# Designing a nanobody against an S4 domain protein

The target is an RNA-binding S4 domain-containing protein from Arcanobacterium, possibly just one domain of it.

Target sequence: MEECALRLPVKLGQFLKIVNWAESGGEARALIQSGAVEVNGAPEIRHSHQLQEGDVVALKAENGMPAAAIDTYRLVAQ

Starting nanobody: EVQLVESGGGLVQAGGSLRLSCAASGSISSIDVMGWYRQAPGKQRVVVASITDDGNTNYSNSVKGRFTISRDNAKNTVYLQMNSLKPEDTAVYYCWLTDDRGNDYWGQGTQVTVSS

The target's site spans a helix bearing Gln14, Lys17 and Ile18, another running from Gly25 through Arg29, and nearby loops that include Arg7 and Lys11. Numbering is sequential along each chain, not by an antibody scheme.

However plausible they look, all structures and binding effects here are computed, not measured. Each design mutates the nanobody and is compared with the baseline, the best design so far.

## 1. D54V/G55R

In CDR2, Asp54 makes a backbone hydrogen bond with the target's Arg7, which Gly55 only grazes. The pair of mutations is predicted to be helpful and becomes the baseline. Val54 packs against Arg7, Arg55 still only grazes it, and the binder's Val33 gains contact with target Gln14. Added packing may explain the gain, though neither mutation is tested alone.

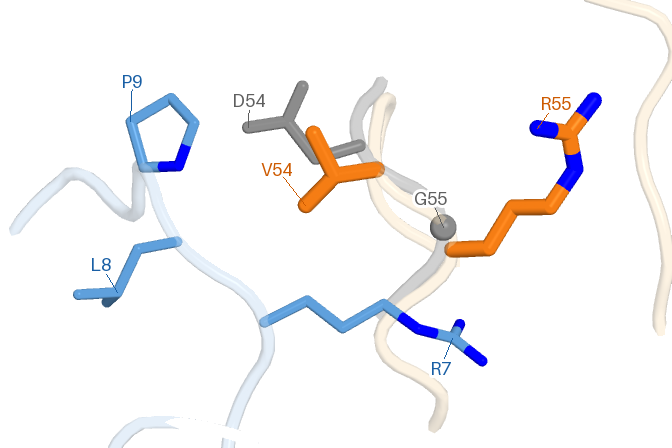
D54V/G55R beside target Arg7, Leu8 and Pro9, with old side chains gray, new ones orange and target residues blue. Each close-up shows one of several predicted models, with close polar atoms joined by dashes; the text goes by what most predictions agree on, which may be fewer bonds.

## 2. S50D

Ser50, in CDR2, lightly touches the target's Lys17 and Ile18. With aspartate there, the nanobody is predicted to bind much worse, and no reliable pose emerges. Burying a charge beside isoleucine may cost more than the nearby lysine repays.

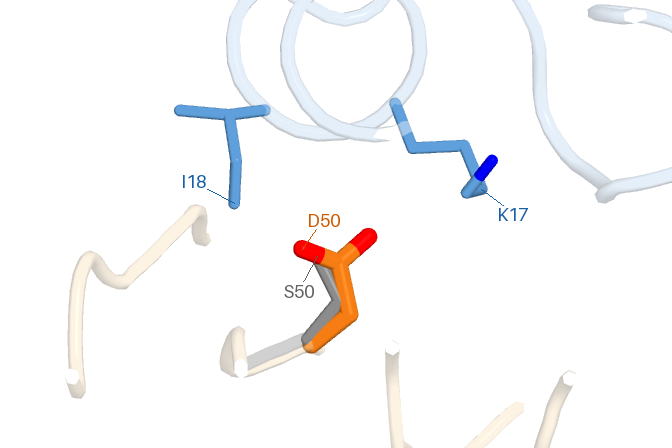
S50D overlaid on the baseline pose, near target Lys17 and Ile18.

## 3. N58F/N103D

Asn58 in CDR2 rests on target Ile18, while Asn103 in CDR3 brushes target Arg29. This combination is predicted to be very harmful. The complex cannot be modelled with confidence, so although both replacements look chemically suited to their neighbors, no contacts show which is responsible.

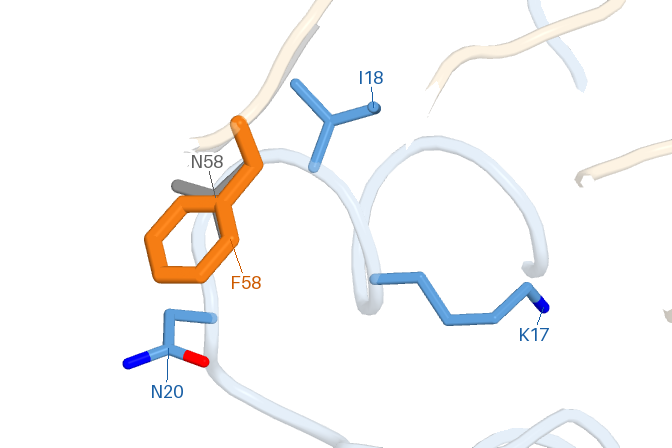
N58F overlaid on the baseline pose, near target Lys17, Ile18 and Asn20.

## 4. D32K

Asp32, in CDR1, forms a salt bridge with target Lys11 and meets target Gln14 through packing and a backbone hydrogen bond. Reversing its charge is predicted to be very harmful, leaving no dependable pose. The likely cause is that repulsion from Lys11 replaces the salt bridge.

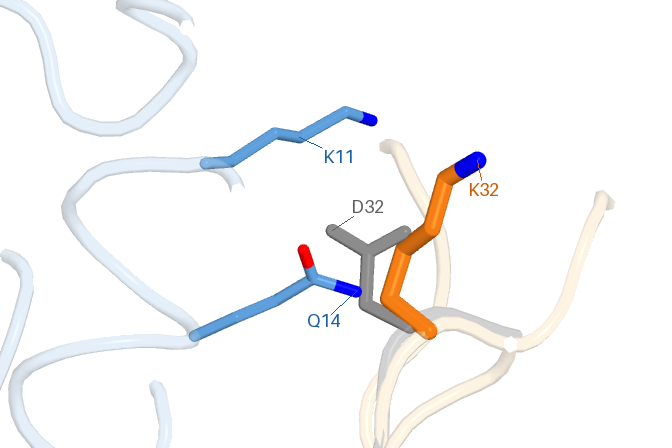
D32K overlaid on the baseline pose, near target Lys11 and Gln14.

## 5. D32L/T57N

Here Asp32, the partner of target Lys11, changes along with CDR2's Thr57, which just reaches target Ile18. The design is predicted to bind far worse, and its placement is uncertain. Leucine cannot form a salt bridge, which may suffice as an explanation, but Asn57 could contribute.

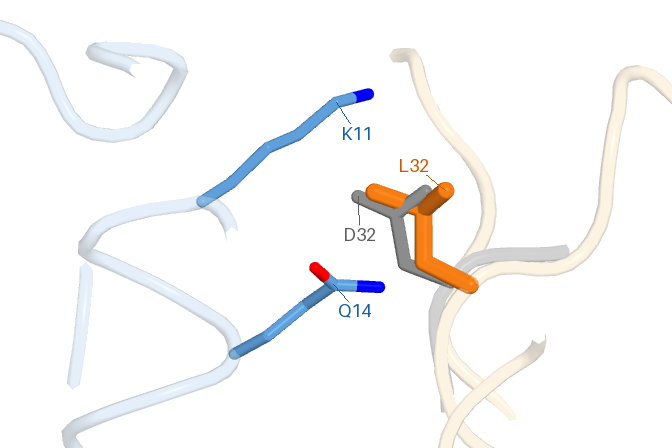
D32L overlaid on the baseline pose, near target Lys11 and Gln14.

## 6. N58Y/D100I

Asn58 lies against target Ile18, and Asp100 in CDR3 sits at the edge of target Lys11 and His47. Replacing both is predicted to be strongly harmful. With no trustworthy pose, we cannot separate the added bulk at 58 from the lost charge at 100.

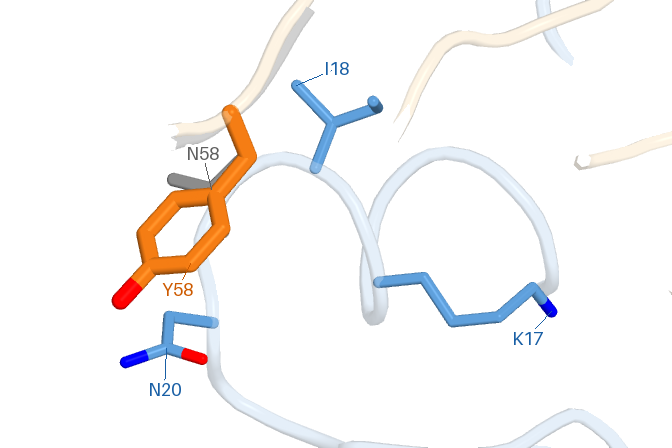
N58Y overlaid on the baseline pose, near target Lys17, Ile18 and Asn20.

## 7. D32P/R55H

Asp32 holds target Lys11 and Gln14, whereas Arg55 has only slight contact with target Arg7. The mutant is predicted to bind much worse. It docks differently, with Pro32 grazing target Val56 and Arg74 and His55 finding no stable partner. Every design lacking Asp32 has fared poorly, suggesting that its salt bridge anchors the pose.

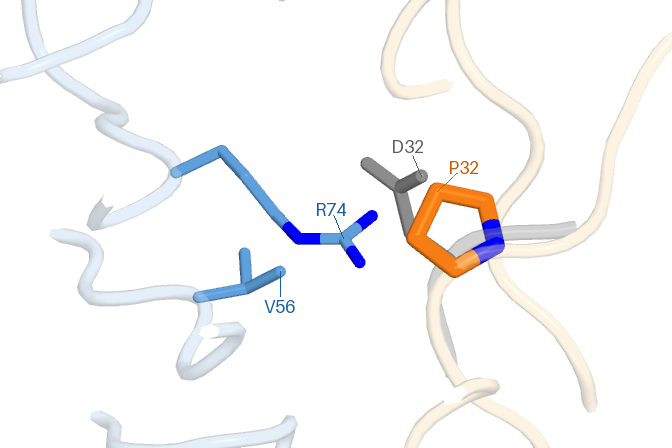
D32P near target Val56 and Arg74, with the old binder overlaid on the new pose.

## 8. D53Y/D100Y/G102R

Asp53 in CDR2 hydrogen-bonds to target Gln14. In CDR3, Asp100 skims target Lys11 and His47, and Gly102 skims target Gly25, Gly26, Arg29 and His47. Together the mutations are predicted to be very harmful, and no convincing pose results. Removing two acids and adding arginine plausibly suits this basic surface poorly.

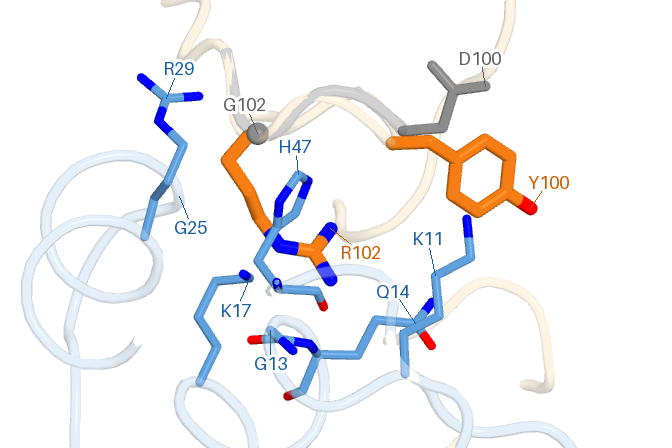
G102R and D100Y overlaid on the baseline pose, near target residues including Lys11, Arg29 and His47.

## 9. D53N/N58W/G102D

The original residues bond to target Gln14 (Asp53), pack on Ile18 (Asn58) and lie loosely by Arg29 and its neighbors (Gly102). This design is predicted to bind far worse. The pose shifts: Asn53 and Trp58 make no lasting contact, and Asp102 stays peripheral. The binder also loses Asp32's backbone bond and packing by Thr52 and Thr98. Weaker bonding at 53 or crowding at 58 could be responsible.

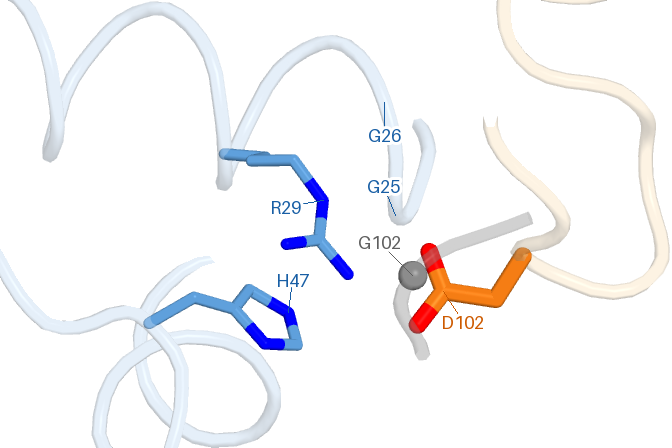
G102D beside target Gly25, Gly26, Arg29 and His47.

## 10. T52N

Thr52, in CDR2, packs against target Gln14 and Ile18. Asparagine is predicted to be very harmful here. It keeps the Ile18 contact and hydrogen-bonds to Gln14, but the binder's Asp32 loses its backbone bond to that same glutamine. A new hydrogen bond can apparently come at the expense of a better arrangement.

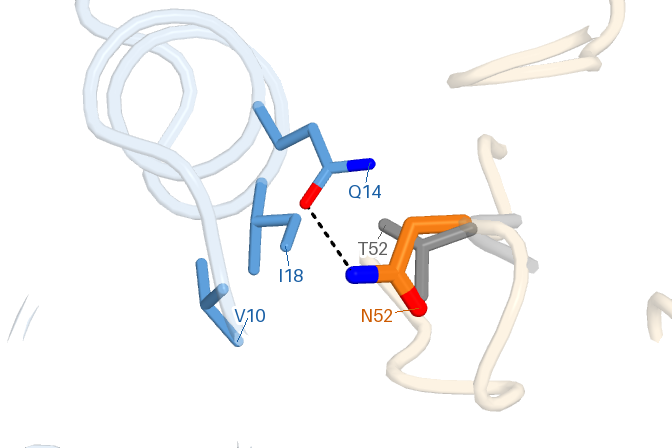
T52N beside target Val10, Gln14 and Ile18.

## 11. D100E/R101G

Asp100 is marginally in contact with target Lys11 and His47, and neighboring Arg101 makes a backbone hydrogen bond with target Arg29. The mutations are predicted to be harmless but no improvement, so the baseline stays. Both contacts persist, while the binder's Gly102 and Asn103 gain hydrogen bonds to target Gly26 and Arg29, respectively. Tolerance probably follows because glutamate keeps the charge and a backbone bond needs no side chain.

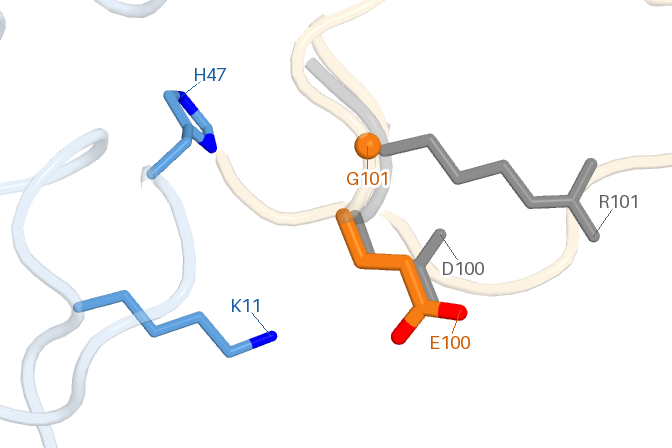
D100E/R101G near target Lys11 and His47.

## 12. D100Y/D104Y

Asp100 lies at the fringe of target Lys11 and His47. Asp104, also in CDR3, packs on target Ser24 and Gly25 and hydrogen-bonds to the backbone of Gly25 and Gly26. With two tyrosines, the nanobody is predicted to bind much worse and has no credible pose. Asp104's closer contacts make its loss the likelier cause.

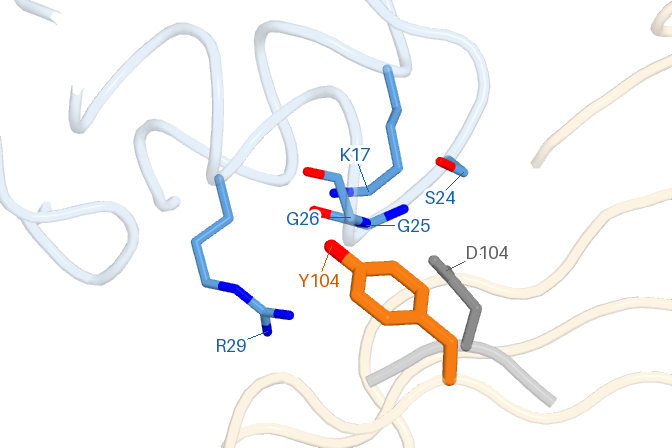
D104Y overlaid on the baseline pose, near target residues including Ser24, Gly25 and Gly26.

## 13. D104Y

Now Asp104, bonded to the target backbone at Gly25 and Gly26, changes alone. This too is predicted to be very harmful, again without a reliable pose, so D104Y is enough to explain the previous result. These glycines begin a helix, where exposed backbone NH groups likely favor a small carboxylate over a bulky ring.

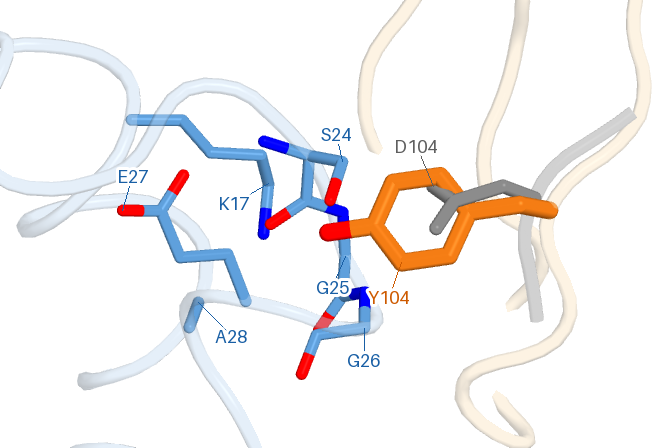
D104Y overlaid on the baseline pose, near target Lys17 and Ser24 through Ala28.

## 14. V54Q/N58F/N103Y

Val54 packs on target Arg7, Asn58 rests on Ile18, and Asn103 brushes Arg29. The triple mutant is predicted to bind better and becomes the baseline. Gln54 packs against target Leu8 and Pro9, Phe58 covers Ile18 and Asn20, and Tyr103 lies against Arg29, although the binder's Arg101 loses its backbone bond there.

Broader packing probably helps, but the credit cannot be divided. Phe58 also appeared in design 3, so that loss may reflect N103D or the different context.

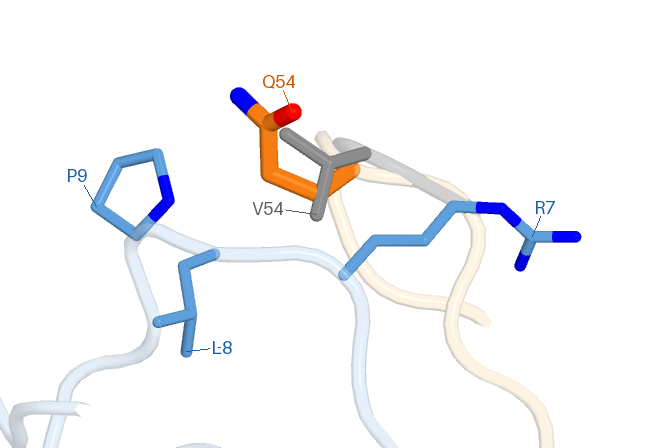
V54Q beside target Arg7, Leu8 and Pro9.

## 15. Y103F/D104Q

Tyr103 packs on target Arg29, and Asp104 bonds to the start of the same helix. Changing both is predicted to be severely harmful, and the pose becomes unreliable. Glutamine is longer than aspartate and uncharged, so it probably fits the helix end poorly. The missing tyrosine hydroxyl may also matter.

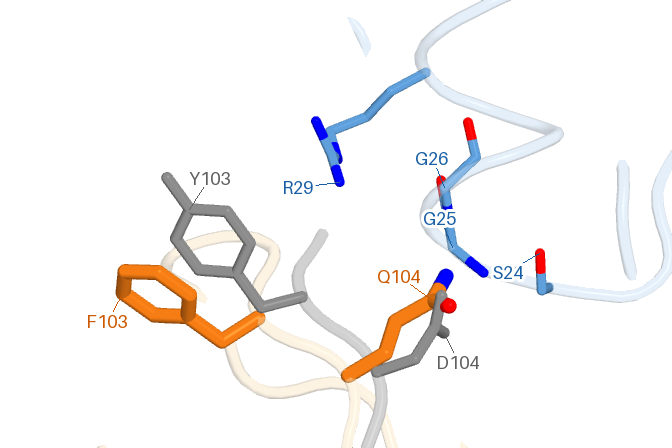
Y103F/D104Q overlaid on the baseline pose, near target Ser24, Gly25, Gly26 and Arg29.

## 16. N56Y/G102T

Asn56 in CDR2 nestles among target Leu6, Arg7 and Ile18, hydrogen-bonding to Arg7's backbone. Gly102 makes a backbone hydrogen bond with target Arg29. The design is predicted to bind far worse. It adopts another pose, in which neither new residue holds a steady contact. Tyrosine may be too large for Asn56's niche, though Thr102 could also disturb its loop.

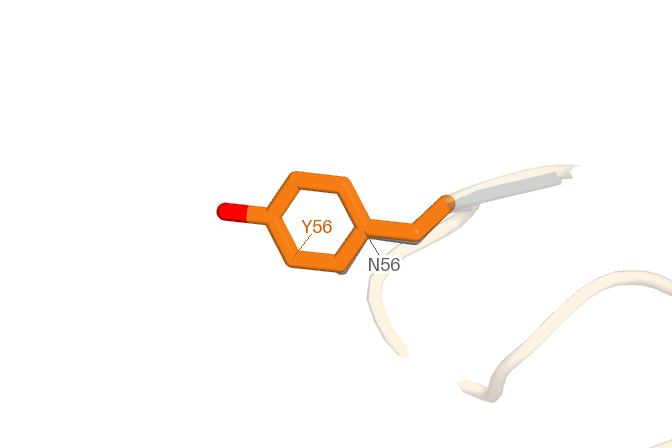
N56Y, with the old binder overlaid on the new pose and no target residue close enough to draw.

## 17. G102M

Gly102, with its backbone bond to target Arg29, now changes alone. Methionine is predicted to be helpful, and this design becomes the baseline. Met102 packs among target Gly13, Gly25, Arg29 and His47. The binder's framework Tyr37 gains a hydrogen bond to target Lys17, while its Val33, Val47 and Trp96 each lose a packing contact. A flexible, unbranched, nonpolar side chain seems to fill space that glycine leaves empty.

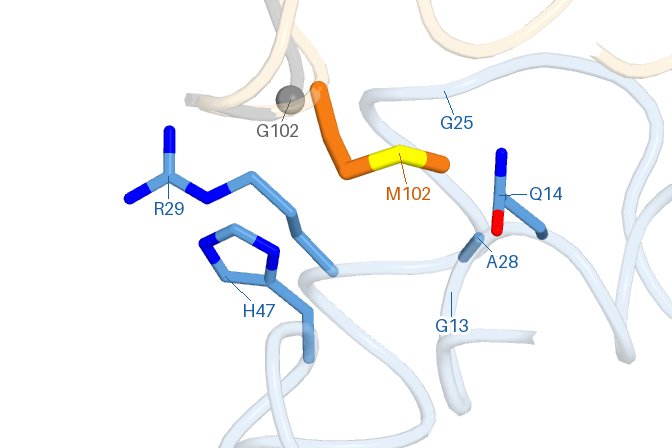
G102M among target residues including Gly13, Gly25, Arg29 and His47.

## 18. T57S

Thr57 makes only glancing contact with target Ile18. Serine is predicted to be harmless, with no real gain, and the baseline is kept. The contact stays equally light, suggesting that threonine's methyl group contributes little.

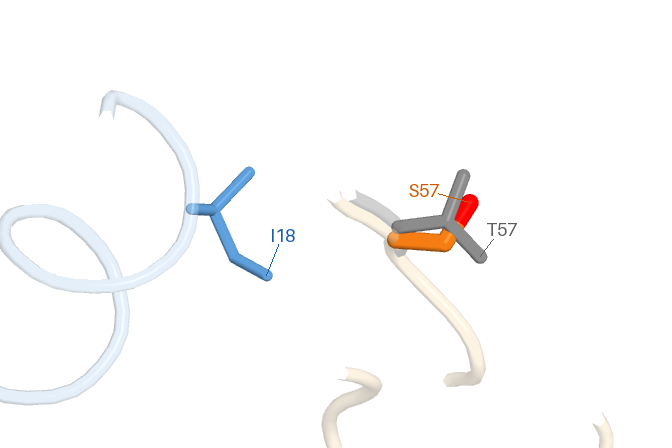
T57S beside target Ile18.

## What this target wants from a binder

The best design is design 17, which carries D54Q/G55R/N58F/G102M/N103Y relative to the start. It is predicted to bind far better than the starting nanobody, with a confidently modelled interface.

Final sequence: EVQLVESGGGLVQAGGSLRLSCAASGSISSIDVMGWYRQAPGKQRVVVASITDQRNTFYSNSVKGRFTISRDNAKNTVYLQMNSLKPEDTAVYYCWLTDDRMYDYWGQGTQVTVSS

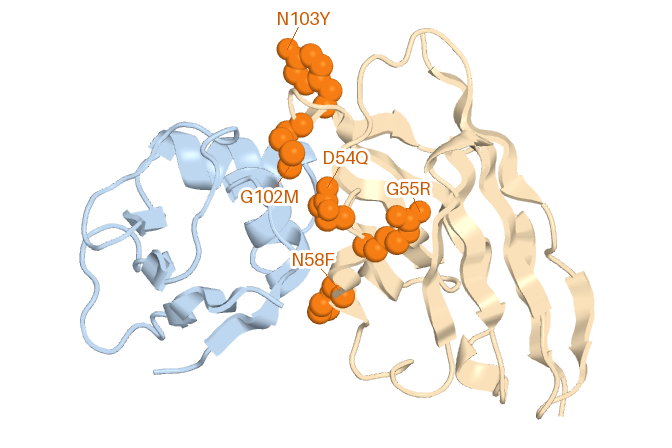
The final complex, with the target pale blue, the binder pale orange and side chains that differ from the start as orange spheres.

The predictions favor keeping two acidic anchors on the binder: Asp32 for target Lys11, and Asp104 for the backbone of target Gly25 and Gly26. In CDR2 they favor compact residues, with Thr52 against target Ile18, Asp53 bonded to Gln14 and Asn56 bonded to Arg7's backbone, although the last two were changed only in combinations. The binder's Tyr37 and Trp96 support the interface at target Lys17.

Around these anchors, the predictions favor added packing. The clearest case is Met102, between target Gly13, Gly25, Arg29 and His47. Gln54 against the target's Leu8 and Pro9, Phe58 over its Ile18 and Asn20, and Tyr103 are supported only as a group. Conservative changes at binder positions 57 and 100, and loss of the side chain at 101, appear tolerable.

The predictions argue against replacing either acidic anchor, placing aspartate at 50 or swapping Thr52 for asparagine. More tentatively, they disfavor bulky rings at 53 or 56 and charged residues at 102.